Side-chain requirements for a minibinder against a TrpR-like YerC/YecD protein

The site on the TrpR-like protein YerC/YecD from Candidatus Gottesmanbacteria posed a problem of mixed chemistry. Its helices presented aliphatic and aromatic side chains among charged and amide groups, so a binder had to cover nonpolar surface without stranding polar atoms away from water. All structures and binding changes described here were computed, and none was measured at the bench.

Target sequence: MTPVSRRPLQWQIKNDLINEFWFALGKLNRKEIELFLKDILSPTEIMILSKRIEILKKLRKKSDYSDIRDSIKVTDSTIAKMSEKLQKANEVFMQILDYLIRDENRRWEEFKESRKPHGHGKFVGGYRY

Starting binder sequence: QTLRELEREAARVFRRLIRRGDEDKLAGFIAAQFLAFFSFFDDEDDDEARRRFLRRLLRRFGQ

Backbone model:
């Protein structure tokens, strides 16, 4: 009962659509990716994807379900589904999540430094102090 | 070309993109990974689709 499920037209159409996303993303630079995705996804769809990515990051950081539910405003069912997908994630996907978490931590630390009266760190942005 | 081998090669490409600081290719690589991760709504395994995705990914970003 578990051969590759081949519904003739619907499966082929789904594969073709997914392939078009990969093809388009491979042709675009960073700015073009943002513009492309904003053109083909509704604001609601972008929010859904953003929430899902945030759930995965919090699960990777081992946050409690109650914290995830309250901070992102999603159901326990959604969180459980994302947890199951994360358990099946491959090595490169896990490395990407870790990279994004490190990048978030770095940006948060830079934000905190910019609010301190004196920072020995970078004076990025060229502000007169 | 096993799925595991393709996944390991993809991880090497990701680390190379980080090392080079290639923000445009990193953005595309990451976006493709998330879109692929979420686009398979069927919970059944489909190793052929995963291998196809990784081969395309490597062709686009593995240079």

The starting design was a 63-residue, three-helix minibinder. A script chose the mutations, and each variant was made from and compared with the best design up to that point, termed the parent sequence.

1. With F34Y/D46K swapped in, the binder was predicted to bind about as well as the parent sequence, which was retained. Binder Phe34 had lain against target Ile53, Phe93, Ile96, Leu97 and Leu100. Tyrosine kept Ile53 and Phe93 and hydrogen-bonded to the backbone of target Leu49, perhaps offsetting the lost packing. Binder position 46 made no stable contact with either charge.

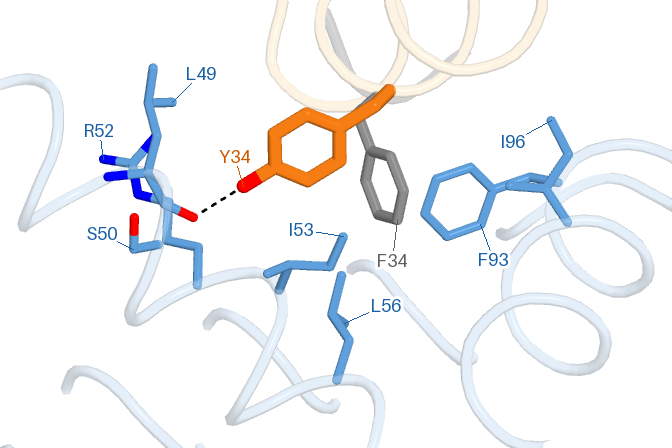
F34Y near target Leu49, Ile53 and Phe93, with the old side chain gray, the new one orange and target residues blue. Only one of the repeated predictions is pictured each time, with dashes for its possible hydrogen bonds; the text goes by what most predictions agree on, which may be fewer bonds.

2. As modelled, Q33N rendered the binder stickier toward the target, and it was carried forward. Both amides rested on target Ile96, while binder Phe34 lost its contact with target Leu97. The shorter side chain may have fitted more easily, but the contacts did not explain the gain.

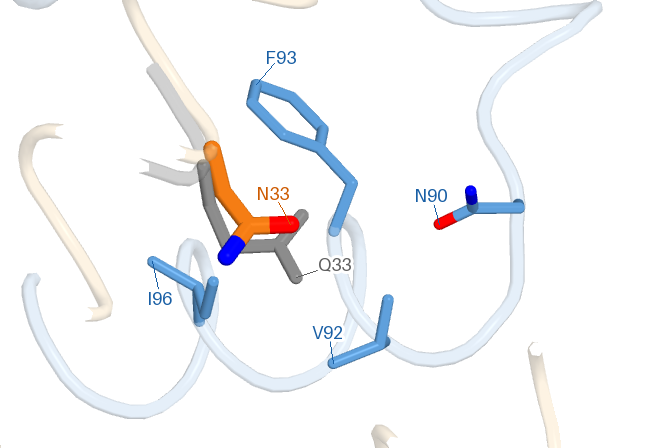
Q33N beside target Val92, Phe93 and Ile96.

3. In simulations of the complex, the F38G/E44D variant was predicted to bind less favorably than the parent sequence and was discarded. Binder Phe38 had covered target Leu49, Arg52, Ile53 and Leu56, whereas glycine only grazed Lys85. Binder Asp44 formed a salt bridge with target Lys88, which apparently could not repay the uncovering of a largely hydrophobic patch.

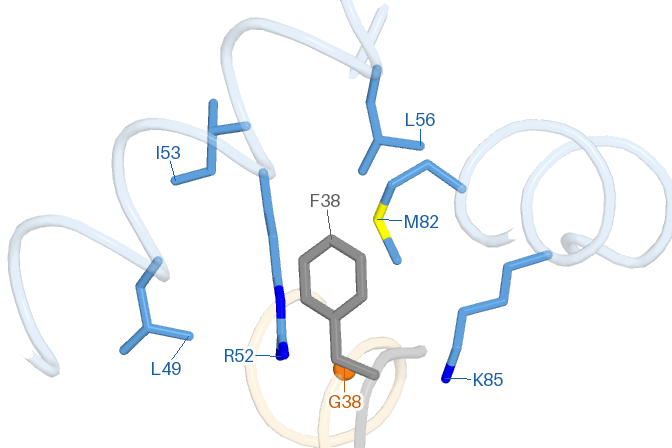
F38G with target Leu49, Arg52, Ile53 and Leu56.

4. When introduced together, G28A/A32L improved predicted binding, and both were kept. Binder position 32 shifted from target Trp22 to Leu25, while position 28 remained marginal. Binder Leu35 exchanged target Phe21 for Leu37, and hydrogen bonds formed to target Lys85 and Asn19 as one to Arg30 disappeared. Either leucine's nonpolar reach or alanine's preference for helices could have helped.

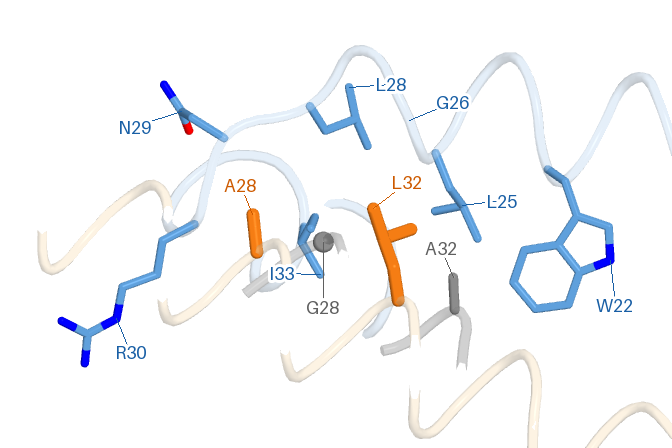
G28A/A32L near target Trp22, Leu25, Arg30 and Ile33.

5. If A11R/F34L were made, the calculations predicted, binding would be compromised, so the parent sequence stood. Binder Arg11 added a salt bridge to target Glu91, but Leu34 lost target Ile53 and Ile96, and binder Arg15 lost its hydrogen bond to target Gln95. Leucine may have underfilled the space left by the ring, although its effect was not isolated.

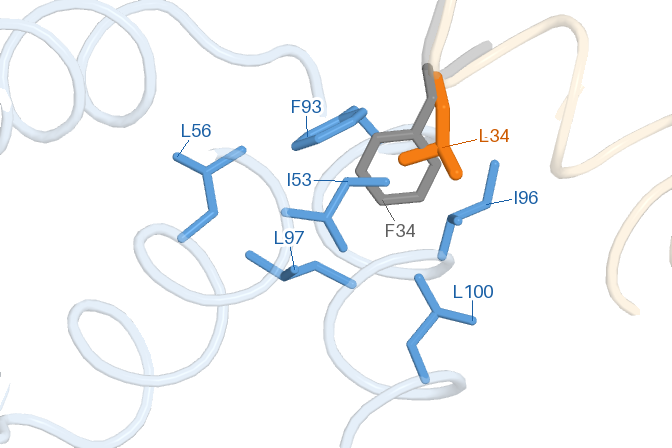
F34L among target Ile53, Phe93, Ile96 and Leu100.

6. Introducing R8H/F14Q gave much looser predicted binding, and neither was kept. Binder His8 gained a hydrogen bond to target Glu91, and Gln14 bonded to target Gln95 but lacked the contact of Phe14 with target Tyr99. Binder Ala11 also left target Val92. The new polar bonds seemed a poor exchange for nonpolar cover along the binder's first helix.

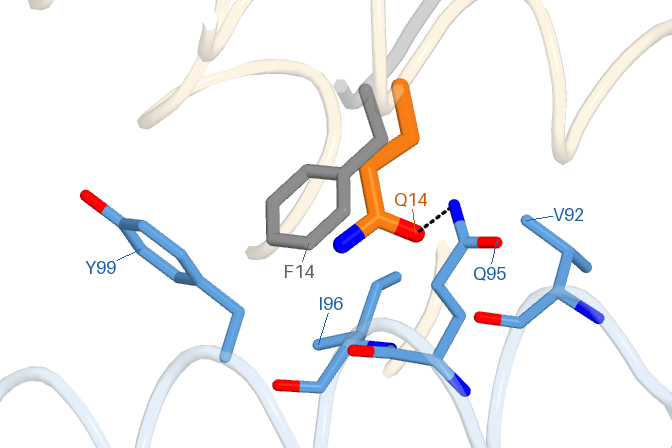
F14Q beside target Val92, Gln95, Ile96 and Tyr99.

7. Swapping in F37Y/D43H left a weaker predicted binder, which was set aside. Binder Tyr37 hydrogen-bonded to the backbone of target Lys85 but gave up target Leu56, and the backbone of binder Phe40 lost its own bond to Lys85. Position 43 in the binder loop hardly met the target before or after, making the added hydroxyl the likelier cause.

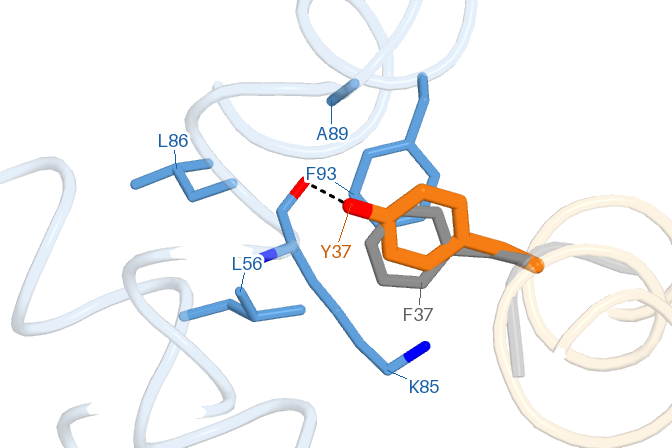
F37Y with target Leu56, Lys85, Ala89 and Phe93.

8. As modelled, I30V/F37L/F40Y made the binder far less sticky toward the target, and the variant was dropped. Binder Phe37 had spanned target Leu56, Lys85, Ala89 and Phe93, of which leucine reached only Phe93. Binder Val30 lost target Tyr99, and Tyr40 lacked the backbone bond to Lys85. Shrinking the hydrophobic side chains plausibly left gaps, though the mutations' separate shares were unresolved.

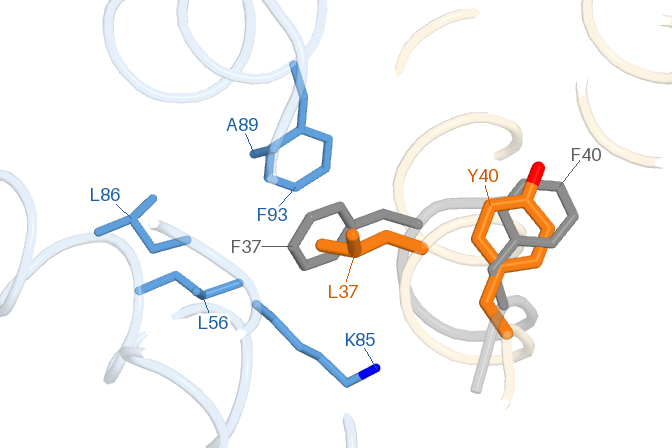
F37L/F40Y near target Leu56, Lys85 and Phe93.

9. In complex with the target, the F37Y/F38H/R52E variant was computed to bind far less favorably than the parent sequence, which remained in place. Binder Tyr37 again lost target Leu56, and His38 touched target Phe93 instead of the patch around Leu49 and Ile53. Binder Glu52 lacked arginine's hydrogen bond to target Asn19. More polar rings at adjacent positions probably suited this hydrophobic surface poorly.

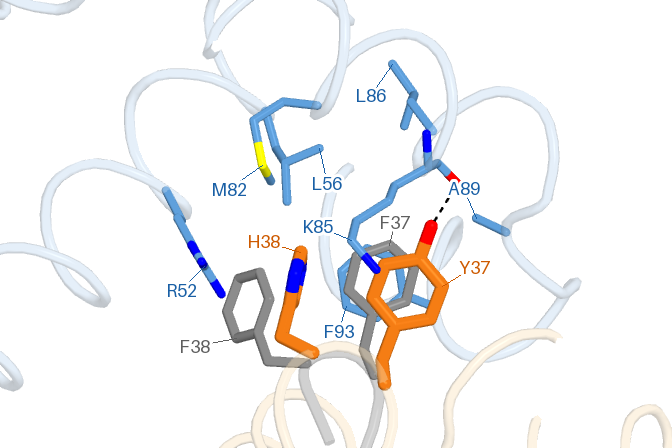
F37Y/F38H with target Arg52, Leu56, Lys85 and Phe93.

10. Once introduced, F14N/N33I/F34W/F37W severely impaired predicted binding and went no further. The binder could not be placed reliably, so no new contacts could be read. The replaced phenylalanines had covered target residues including Ile53, Leu56, Phe93 and Ile96. Crowding by tryptophan and lost nonpolar surface at binder position 14 were possible causes only.

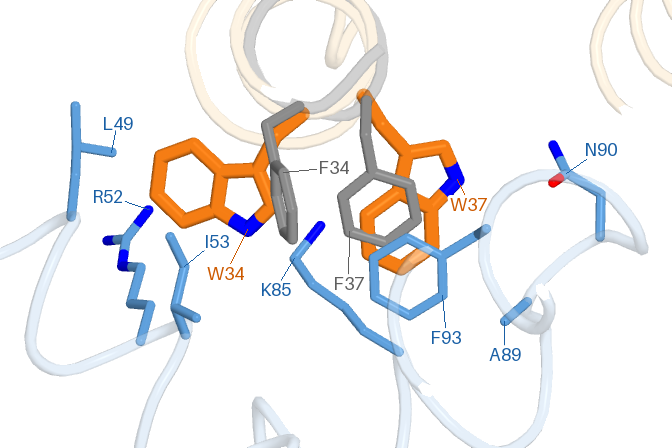
F34W/F37W with target Leu49, Ile53, Lys85 and Phe93.

11. Were A31I/F40Y made, binding would be expected to improve, and this variant became the parent sequence. Binder Ile31 offered a larger hydrophobic group to target Ile33, which alanine had already touched. Binder Tyr40 traded the backbone bond to target Lys85 for packing against Ile18, and binder Asp43 met target Lys88. Added nonpolar contact from either mutation may have contributed.

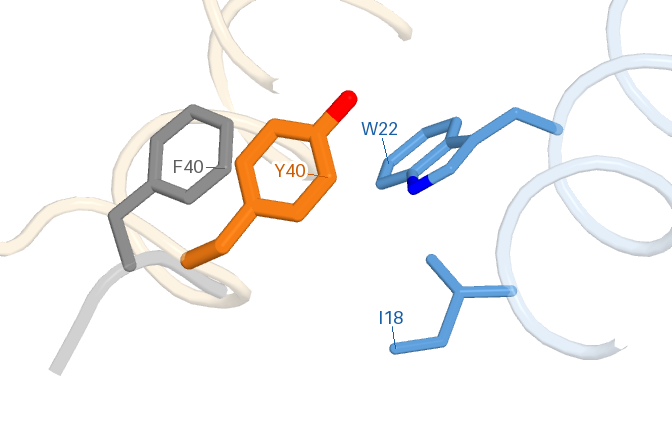
F40Y beside target Ile18 and Trp22.

12. On introducing R8Q/A27V/A36P, we saw much looser predicted binding and kept the parent sequence. Direct contacts changed little: binder Gln8 still skimmed target Glu91, Val27 met Arg30, and Pro36 met Trp22. Proline lacks a backbone amide hydrogen and may have distorted the binder's second helix, consistent with the loss of a salt bridge between binder Asp43 and target Lys88.

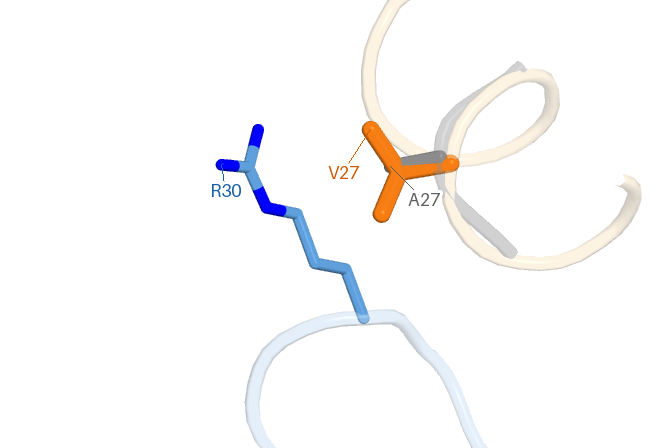
A27V beside target Arg30.

13. With A27S/I31E swapped in, the design ended up a weaker predicted binder and was not pursued. Binder Ser27 stayed against target Arg30, but Glu31 all but lost target Ile33 and formed no salt bridge with Arg30. A carboxylate was probably a poor partner for the aliphatic Ile33. Binder Asp43 also parted from target Lys88.

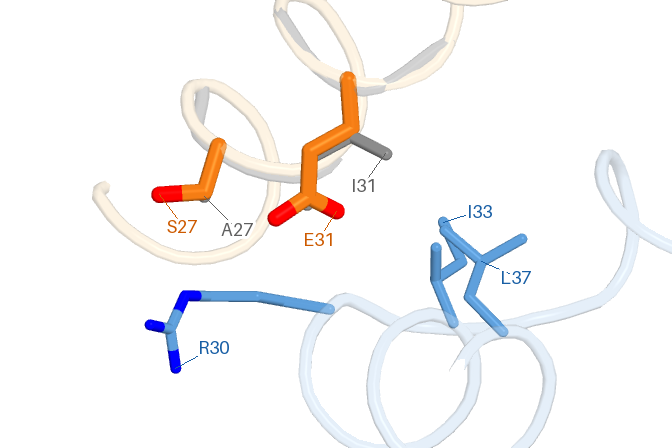
A27S/I31E near target Arg30, Ile33 and Leu37.

14. E7G/S39I/R52E rendered the modelled binder stickier toward the target, and all were carried forward. Binder Ser39 had only brushed target Trp22, whereas isoleucine nestled against Ile18, Phe21 and Trp22. Binder Gly7 drew back from target Asn90, and Glu52 gave up hydrogen bonds to target Asn15 and Asn19. The new hydrophobic packing was the most plausible source of the gain, but was not tested alone.

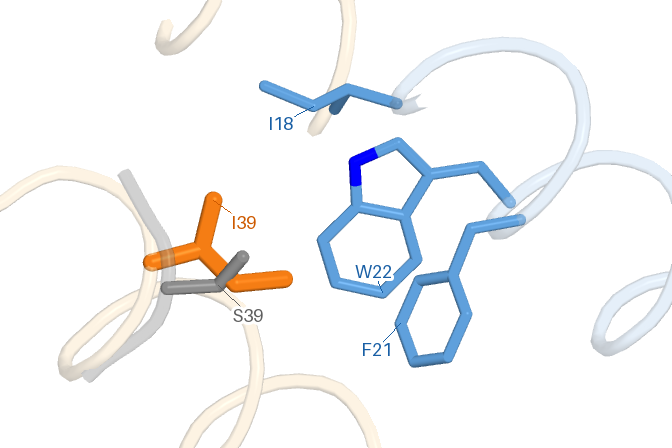
S39I with target Ile18, Phe21 and Trp22.

15. In the simulated complex, the A11R/F34L/E44D/R56Q variant was predicted to bind less favorably than the parent sequence and was discarded. Binder Arg11 and Asp44 formed salt bridges with target Glu91 and Lys88, respectively. However, binder Leu34 lost target Ile96 and Leu97, Gln56 loosened from target Trp22, and binder Arg15 again released target Gln95. Charge pairs, which compete with water, apparently failed to cover these losses.

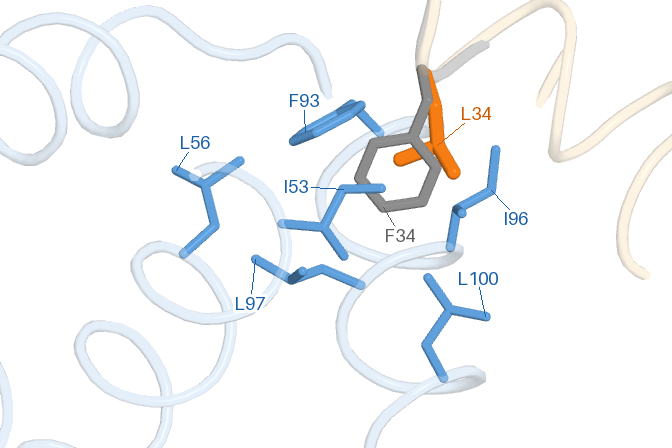
F34L among target Ile53, Phe93, Ile96 and Leu97.

16. When introduced into the binder, F14L/A28Y/F41D/R60Q improved computed binding and was adopted. Binder Leu14 exchanged target Tyr99 for Val92 and kept Gln95 and Ile96, remaining nonpolar where glutamine had not. Binder Tyr28 lay against target Ile33 and hydrogen-bonded to the Leu25 backbone. Binder Asp41 and Gln60 surrendered their predecessors' target contacts, while Asp46 gained a salt bridge to target Lys14. No single mutation could be credited.

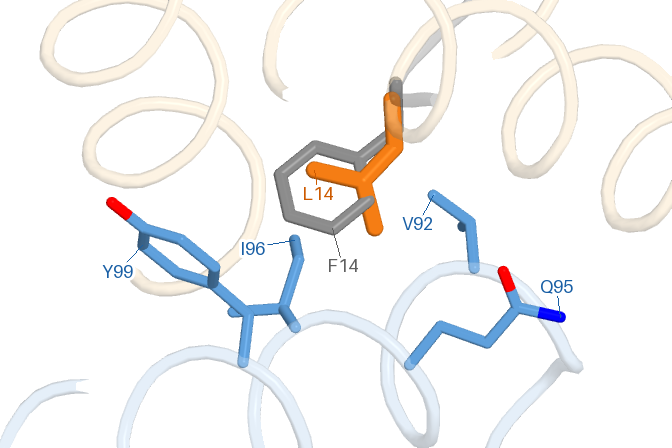
F14L beside target Val92, Gln95, Ile96 and Tyr99.

17. If A11G/F37Y/L54F were made, binding was predicted to suffer, so none was kept. Binder Tyr37 held target Leu56 this time and added hydrogen bonds to the Lys85 and Leu86 backbone, while binder Phe54 reached target Asn90 and Val92. Gly11 lost alanine's packing against target Glu91 and Val92. The contacts alone did not explain the decline, which might have reflected a glycine-weakened helix or the cost of burying a hydroxyl.

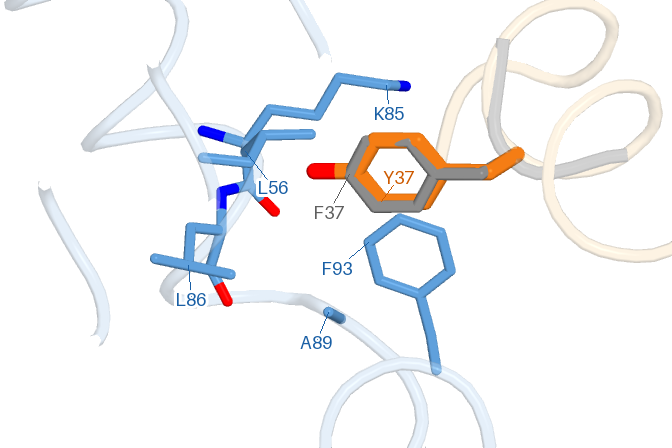
F37Y with target Leu56, Lys85, Leu86 and Phe93.

18. Introducing Y40F alone produced much looser predicted binding, and tyrosine was retained. Binder Tyr40 had touched target Ile18 and hydrogen-bonded to Trp22. Phenylalanine rested on Trp22 and kept the backbone bond to target Lys85, but lost both of those side-chain interactions. Binder Leu35, Ile39 and Asp46 also lost target Phe21, Ile18 and Lys14, respectively, suggesting that the hydroxyl helped to position this edge of the interface.

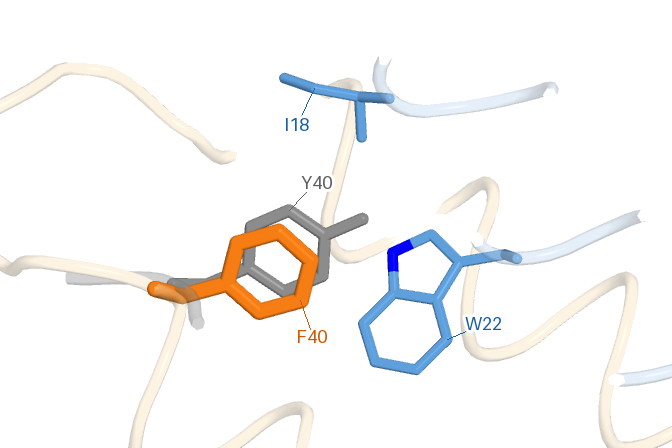
Y40F beside target Ile18 and Trp22.

The best design overall was variant 16, which carried E7G/F14L/G28Y/A31I/A32L/Q33N/S39I/F40Y/F41D/R52E/R60Q relative to the start. It was predicted to bind far better than the starting design, with a confidently modelled interface.

Final binder sequence: QTLRELGREAARVLRRLIRRGDEDKLAYFIILNFLAFFIYDDDEDDDEARREFLRRLLRQFGQ

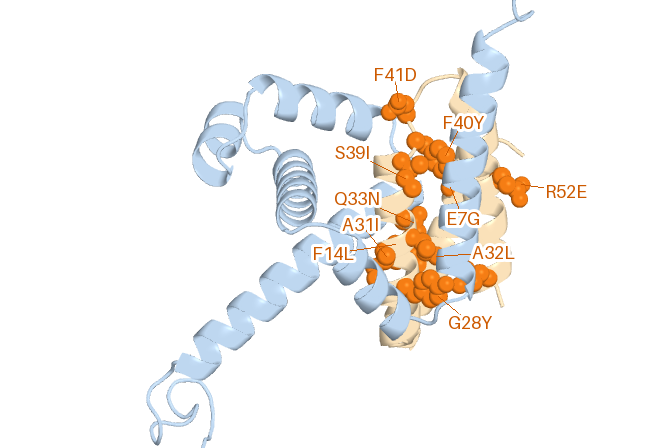
The final complex, with the target pale blue, the binder pale orange and side chains that differ from the start as orange spheres.

Taken together, the predictions favored a hydrophobic face on the binder's second helix, with phenylalanine at positions 34, 37 and 38 covering the target surface around Ile53, Leu56 and Phe93. They also favored designs with aliphatic residues at binder positions 31, 32 and 39, facing target Ile33 and the cluster of Ile18, Phe21 and Trp22. Binder position 14, against target Ile96, accommodated leucine as well as phenylalanine. Among polar groups, single mutations supported asparagine over glutamine at binder position 33 and, strongly, tyrosine at position 40, bonded to target Trp22. Binder Tyr28, bonded to the target backbone, was supported only in combination.

The predictions disfavored variants that shrank the central phenylalanines or replaced them with tryptophan, placed polar groups at binder positions 14, 31, 37 or 38, or put proline in the second helix, although each of these changes came with others. New salt bridges and hydrogen bonds often accompanied weaker predicted binding when packing was lost, so the favored approach was to cover the nonpolar surface first and add polar bonds where they left that cover intact.